Researcher: The target is a glyoxalase/fosfomycin resistance/dioxygenase domain-containing protein from Actinomycetes: MQIHPIMYVRDQYAERDFYRLFGFQDAYEGDEFPGFLAVRCGEAIIGLQAASAMQPAYASGLRWQFALTTAQELDEVIATCNRHTLTHRIVTEEGGTRFRTQLVAVESPSGIEVWFEGPNEI

The starting design is a 67-residue minibinder: MSRREERIIELLRKIERAGDLPEAIAAMKEILETVRDESPEVQHAAQRQLLQILLSLLAERRSVRRS

Here is the predicted structure of the unmutated complex.
Amino acid sequence: MQIHPIMYVRDQYAERDFYRLFGFQDAYEGDEFPGFLAVRCGEAIIGLQAASAMQPAYASGLRWQFALTTAQELDEVIATCNRHTLTHRIVTEEGGTRFRTQLVAVESPSGIEVWFEGPNEI
Amino acid sequence: MSRREERIIELLRKIERAGDLPEAIAAMKEILETVRDESPEVQHAAQRQLLQILLSLLAERRSVRRS
């Protein structure tokens, strides 16, 4: 079973450009589905649909969490946030003696939180 | 079953059997054109369903993309 989320957003181009900063690639852009874009990173595909009266922009209660493979990838996320003056927070999570990681939380243009989770350091 | 419904079913079969992504997308566009004179609610429902099919096809064809 696969999940194919679609975000209803006020500005799908701003949202796409945000994900591009973090290594997402374009997966779809065309005139067949007006106002619709898709971006991809690995197996993650996110649809970005321009909001309308029929489907207004989503406001709250959702976050994305992307698991990174290496600590270098997390460092690159931080560098990107600094280079583009993106508001972000660095969070350390621990699960007893078996789990410790760092995460970076960044707000997207649509107002949702996007979390990048570094690898387990233990 | 109406003539329109028969055409939509045929277009859905074309999507399922399409040899590449552009062929599938062209058939999806034909479905959207076929329902263009329906209510806004019907048009929105068709678009939403076709977008889920599109996302599924994008997921299947990732390794050799031409985008």
């Amino acid at each position: 079973m696969q999940i194919h989320p679609i975000m209803y957003v006020r500005d799908q181009y701003a949202e796409r450009d945000f994900y591009r900063l973090f290594g997402f690639q374009d997966a779809y852009e065309g005139d067949e589905f007006p106002g619709f874009l898709a971006v991809r990173c690995g197996e993650a595909i996110i649809g970005l649909q321009a909001a309308s009266a029929m489907q207004p922009a989503y406001a709250s209660g959702l976050r994305w969490q992307f698991a990174l493979t290496t600590a270098q990838e997390l460092d690159e996320v931080i560098a990107t946030c600094n280079r583009h003056t993106l508001t972000h927070r660095i969070v350390t999570e621990e699960g007893g003696t078996r789990f410790r990681t760092q995460l970076v939380a960044v707000e997207s243009p649509s107002g949702i939180e996007v979390w990048f989770e570094g690898p387990n350091e233990i | 079953m109406s003539r329109r419904e028969e055409r939509i079913i045929e277009l859905l079969r074309k999507i399922e059997r399409a040899g590449d992504l552009p062929e599938a997308i062209a058939a999806m566009k034909e479905i959207l054109e076929t329902v263009r004179d329906e209510s806004p609610e019907v048009q929105h429902a068709a678009q939403r369903q076709l977008l889920q099919i599109l996302l599924s096809l994008l997921a299947e064809r990732r390794s050799v993309r031409r985008s």

How does it sit?

Modeller: Its second and third helices lie against the target's strands and loops. Binder Met28, Leu32, Leu50, Leu51 and Leu54 gather around target Phe33, while binder Leu55 rests on target His4, Ile6 and Phe36. All structures and outcomes here come from computation, not experiment.

Researcher: The first round makes L51Q, S56A and R65V. Good idea or bad for binding?

Modeller: Good idea; predicted affinity rises. Gln51, in the third helix, keeps leucine's contacts with target Phe33 and Phe36, gives up Ile6, and hydrogen-bonds to target Gln49. In the binder's tail, Val65 meets target Asp26, whereas arginine had no stable partner, and Ser63 gains hydrogen bonds to target Asp26 and Arg40. The edits share the credit, and this becomes the template, the best design so far, on which new edits are made.

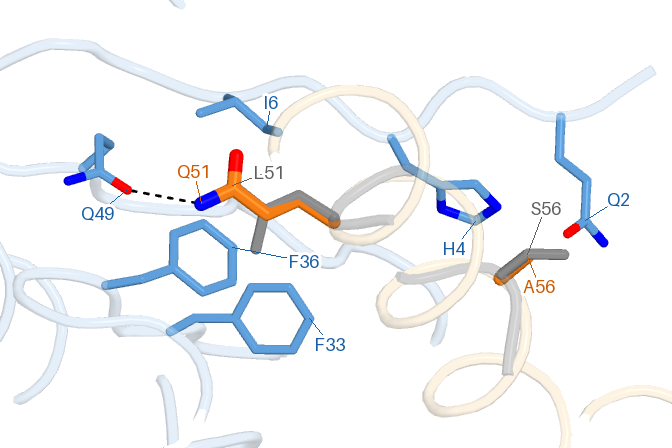
L51Q and S56A, with old side chains gray, new ones orange, and target residues, including Ile6, Phe33, Phe36 and Gln49, blue. Here and below, any dashes link polar atoms that lie close in one sampled model; the discussion ignores those that don't recur across predictions.

Researcher: After L32D and A59F, does binding go down?

Modeller: Yes, predicted binding falls sharply, and no reliable pose emerges. Aspartate puts a charge where the second helix's Leu32 touched target Phe33, and phenylalanine may crowd the space near target His4 and Ile45. Either could be responsible.

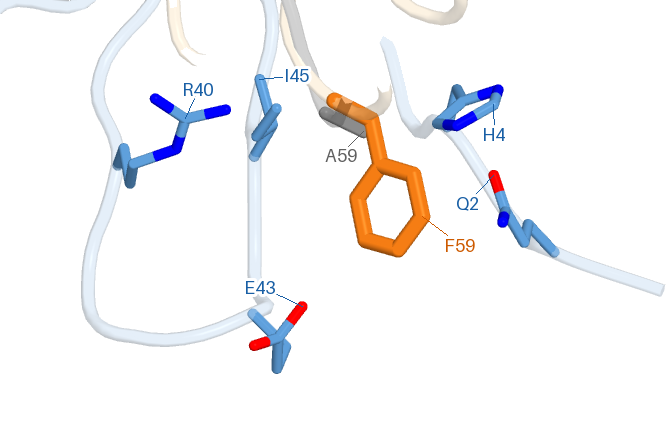
A59F near target Gln2, His4, Arg40 and Ile45.

Researcher: Would L32F with L50M make the binder better?

Modeller: Probably not; it looks worse. Both positions still touch target Phe33, but binder Ser63 loses its hydrogen bonds and binder Arg62 nears the like-charged target Arg40. Reshaping the hydrophobic cluster may shift the tail.

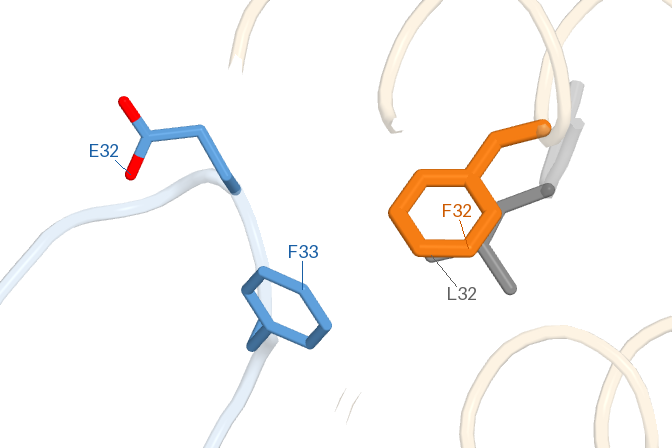
L32F beside target Glu32 and Phe33.

Researcher: With M28L and S63T, is binding tightened or loosened?

Modeller: Neither, in the predictions, so the template stays. Leucine takes over methionine's contact with target Phe33. Thr63 loses serine's contacts and binder Val64 its backbone hydrogen bonds, while binder Leu58 gains target Tyr28, perhaps compensating.

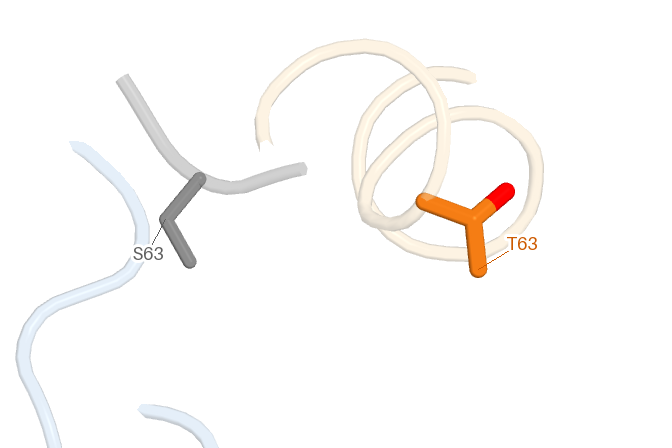
S63T, with the old binder laid onto the new pose and no target residue near enough to draw.

Researcher: Do I25V, Q47A and R61G reduce affinity?

Modeller: Yes, they are predicted to. The shorter Val25 no longer reaches target Tyr28, Ala47 cannot make glutamine's hydrogen bond to target Gln49, and position 61 loses its backbone hydrogen bond to target Arg40. A new salt bridge from binder Lys29 to target Asp31 apparently falls short of compensating.

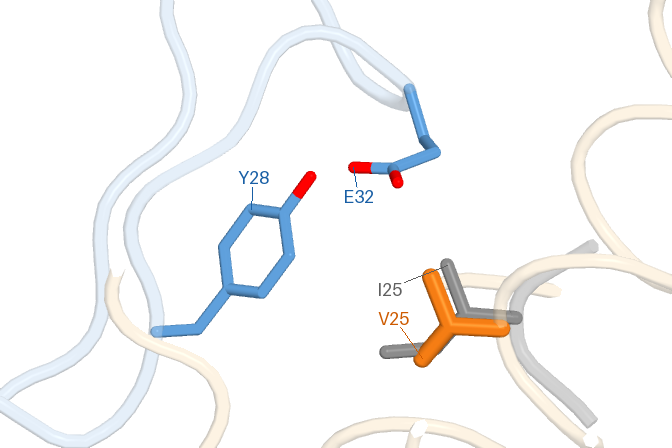
I25V beside target Tyr28 and Glu32.

Researcher: What do P40Q, L50I and L58A do to affinity?

Modeller: They greatly reduce predicted affinity, leaving the binder's placement uncertain. All lie in the third helix, where Pro40 grazed target Met54, Leu50 met target Phe33, and Leu58 covered target Ala27. Losing Leu58's hydrophobic bulk is a plausible cause, but it isn't isolated.

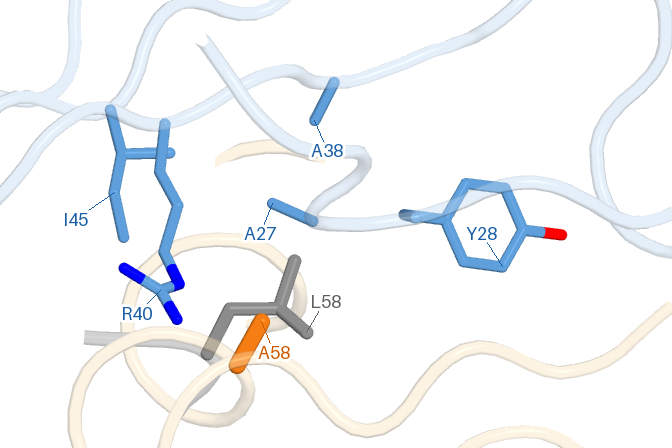
L58A among target Ala27, Tyr28, Arg40 and Ile45.

Researcher: K14E, Q47T and R48Q: good idea or bad?

Modeller: Good idea; modelled binding improves, and this becomes the template. Arg48 only brushed target Tyr8, whereas the shorter, neutral Gln48 hydrogen-bonds to it. Thr47 gives up the bond to target Gln49, but farther along the helix Leu55 and Leu58 reach target Ile45, and Ala59 settles on target His4. The helix may be seated better, although binder Ser63 loses contacts. Position 14 has no lasting target contact either way.

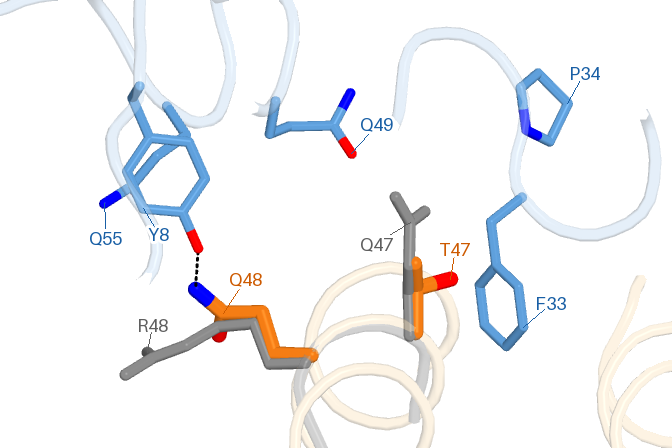
Q47T and R48Q near target Tyr8, Phe33, Gln49 and Gln55.

Researcher: After L50F, L55F and V64K, does binding go down?

Modeller: Yes, steeply in the predictions, with no dependable pose. Binder Leu55 fitted among target His4, Ile6, Phe36, Ile45 and Gly47, and binder Leu50 against target Phe33, so rings may be too bulky. Lys64 also brings charge where valine touched target Ala27.

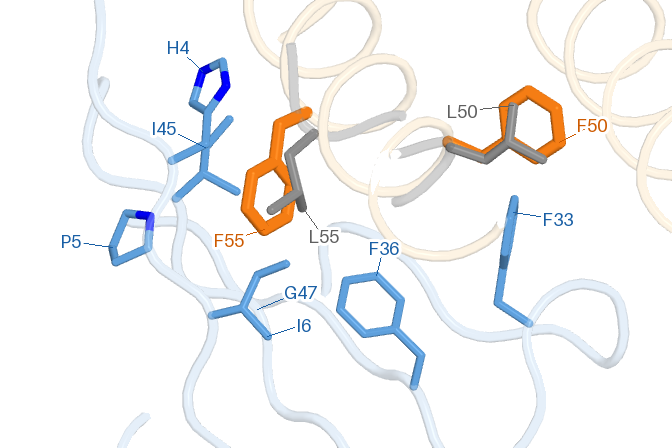
L55F and L50F with target His4, Ile6, Phe33, Phe36 and Ile45.

Researcher: Would A59Y, V64I and R66H make the binder better?

Modeller: Probably not; it looks far worse. Tyr59 trades alanine's contact with target His4 for Gln2 and Ile45, and may displace binder Leu55 and Leu58, which both lose Ile45. In the tail, Ile64 leaves target Ala27, and His66 loses arginine's salt bridges to target Asp26 and Glu29.

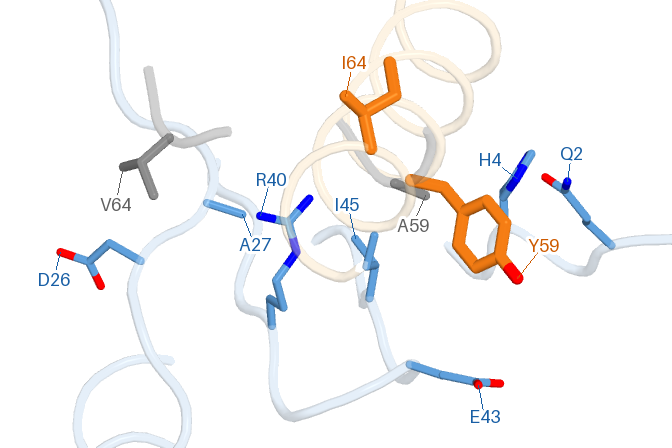
A59Y and V64I with target Gln2, His4, Ala27 and Ile45.

Researcher: With Q43R, Q48R and S67N, is binding tightened or loosened?

Modeller: Loosened, by the look of the predictions. Restoring Arg48 removes the hydrogen bond to target Tyr8, which makes it the likeliest cause. Binder position 43 still has no steady partner, and the terminal Asn67 keeps serine's bonds to target Glu29 and Glu32 while adding contact with Gly30.

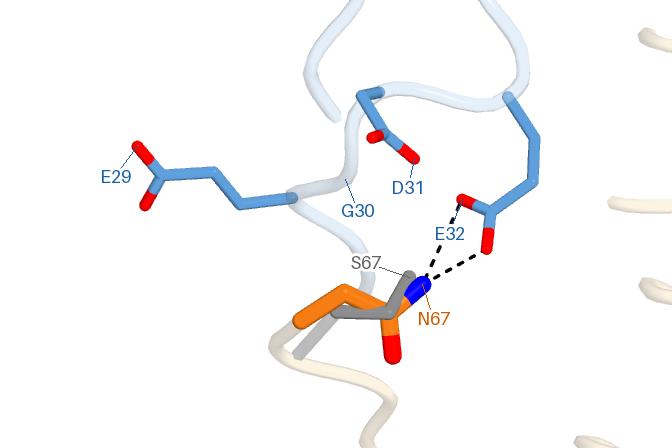
S67N beside target Glu29, Gly30, Asp31 and Glu32.

Researcher: Do M28Y and Q51Y reduce affinity?

Modeller: Yes, predicted affinity drops a long way, and the binder finds no convincing position. Met28 and Gln51 both leaned on target Phe33. Tyrosines may overfill that space, and Tyr51 removes the amide that bonded to target Gln49.

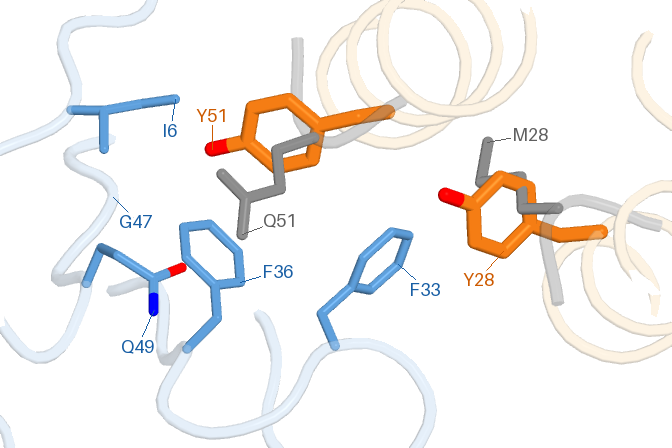
Q51Y and M28Y near target Ile6, Phe33, Phe36 and Gln49.

Researcher: What do Q51L, V64A and V65R do to affinity?

Modeller: They are expected to reduce it severely, and no pose is trustworthy. Leucine cannot replace glutamine's hydrogen bond to target Gln49. Binder Val64 touched target Ala27, and binder Val65 lay on target Tyr28 while pairing its backbone with Ala27 and Glu29. Valine favors strands, so replacing both may undo that pairing.

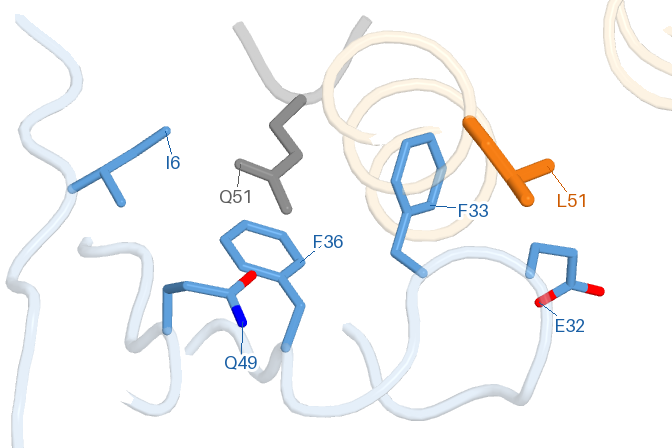
Q51L, laid onto the earlier design's pose, near target Phe33, Phe36 and Gln49.

Researcher: H44L and R62G: good idea or bad?

Modeller: Good idea; computed affinity rises, making this the template. Leu44, early in the third helix, touches target Met54 and Gln55 as histidine did, and may suit the nonpolar methionine better. Gly62, in the loop after that helix, trades arginine's salt bridge with target Glu43 for a backbone hydrogen bond to target Arg40. Its flexibility may explain why the tail's contacts rearrange. Binder Lys29 also gains a salt bridge to target Asp31. Neither edit can take sole credit.

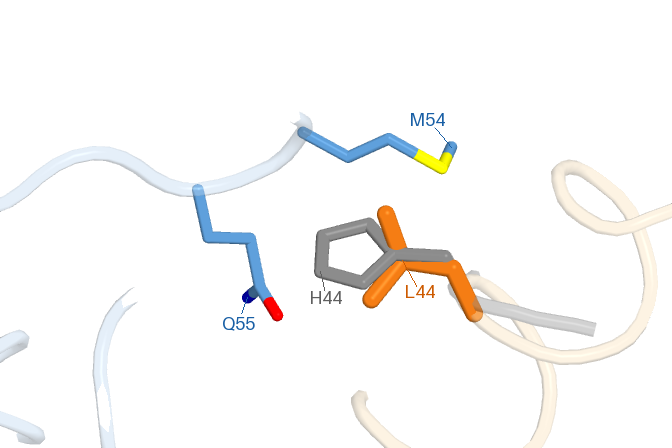
H44L beside target Met54 and Gln55.

Researcher: After K29R and V65F, does binding go down?

Modeller: Yes, modelled binding is much weaker, even though Arg29 keeps lysine's salt bridge to target Asp31 and adds Glu32. Phe65 loses valine's contact with target Asp26 and only skims the strand, while binder Gln51 loses target Ile6 and binder Leu58 loses target Tyr28. Lost packing seems to outweigh the extra charge pairing.

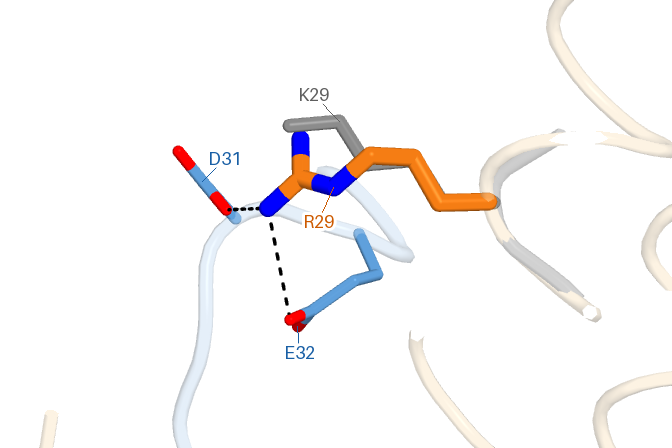
K29R beside target Asp31 and Glu32.

Researcher: Would Q51T, G62R and V64A make the binder better?

Modeller: Probably not; it looks much worse, with no credible pose. Threonine is likely too short to reach target Gln49 as glutamine did. Arg62 takes away glycine's flexibility, and Ala64 may weaken the backbone pairing that valine made with target Ala27 and Glu29.

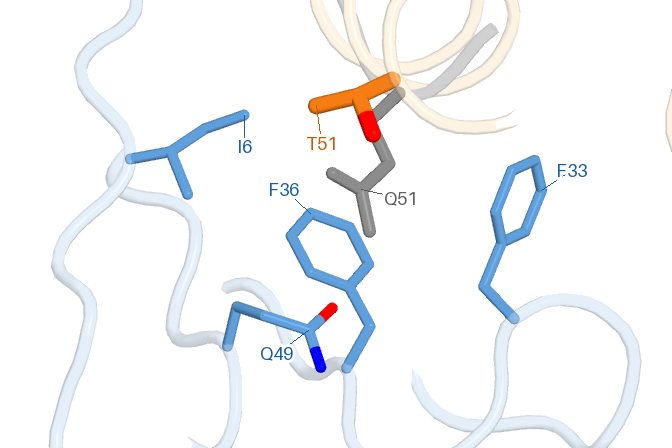
Q51T, laid onto the earlier design's pose, near target Ile6, Phe33, Phe36 and Gln49.

Researcher: With Q48L, G62Y and S63Y, is binding tightened or loosened?

Modeller: Greatly loosened, according to the predictions, which cannot place the binder with confidence. Gln48 only grazes target Tyr8 and Gln55 in this template, so the loop edits may matter more. They put large rings where small residues hydrogen-bonded to target Arg40.

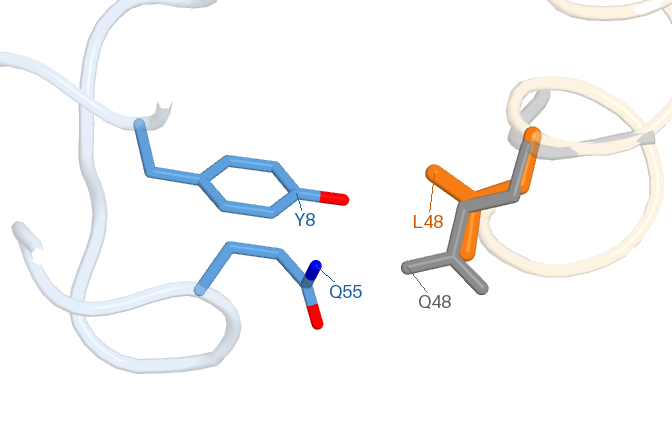
Q48L beside target Tyr8 and Gln55.

Researcher: Do I25V, L44M and V65A reduce affinity?

Modeller: Yes, the computed loss is large. Met44 keeps leucine's partners, but Val25 loses target Tyr28 and Ala65 loses target Asp26. Binder Leu55 and Leu58 shed contacts too, suggesting that trimming the edges unsettles the center.

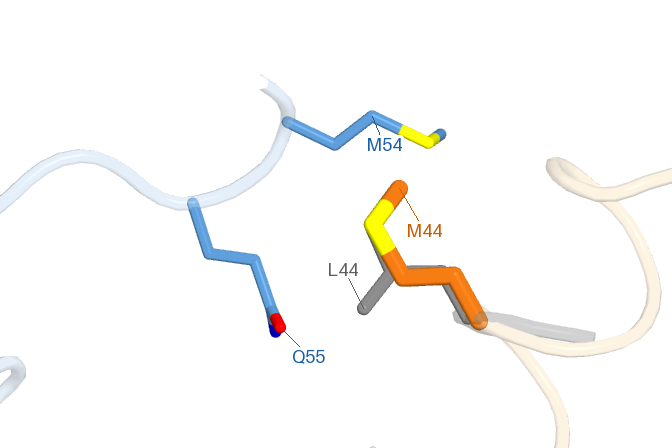
L44M beside target Met54 and Gln55.

Researcher: What do I25V, Q51M and L55S do to affinity?

Modeller: They cut predicted affinity heavily, leaving no well-defined complex. Small, polar serine probably cannot fill Leu55's largely hydrophobic site. Met51 lacks the amide that bonded to target Gln49, and Val25 again shortens a side chain that reached target Tyr28.

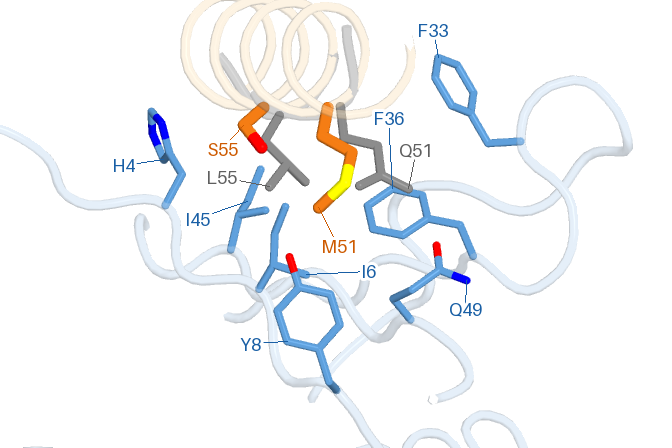
L55S and Q51M, laid onto the earlier design's pose, with target His4, Ile6, Phe36, Ile45 and Gln49.

Researcher: Which design comes out best overall?

Modeller: The template carrying K14E, H44L, Q47T, R48Q, L51Q, S56A, R62G and R65V. It has a confidently modelled interface and is predicted to bind far better than the start: MSRREERIIELLREIERAGDLPEAIAAMKEILETVRDESPEVQLAATQQLQQILLALLAERGSVVRS

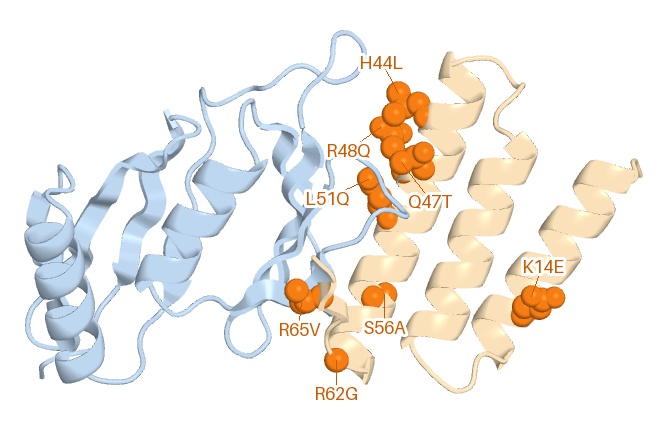
The final complex, with the target pale blue, the binder pale orange, and side chains that differ from the start as orange spheres.

Researcher: So what does this target want from a binder?

Modeller: The predictions favor medium-sized hydrophobic side chains at the center: binder Met28, Leu32, Leu50 and Leu54 around target Phe33, and binder Leu55 and Leu58 against the target's strands. Among them, glutamine at 51 both packs and hydrogen-bonds to target Gln49.

At the edges, they favor Ile25 reaching target Tyr28, Lys29 beside the target's acidic Asp31 and Glu32, and Leu44 on target Met54. Small residues at binder positions 59, 62 and 63 lead into a tail where Val64, Val65 and Arg66 follow the target from Asp26 to Glu32, combining backbone pairing, packing and a salt bridge.

Designs fare worse when they add aromatic rings at the interface, put aspartate at 32, replace Gln51, or shrink Ile25, Leu55, Leu58 or the tail's valines. Since every round combines edits, each single-position preference is an inference. Taken together, the predictions favor a snug, mostly aliphatic core with well-placed polar partners and a tail free to lie along the target's strand.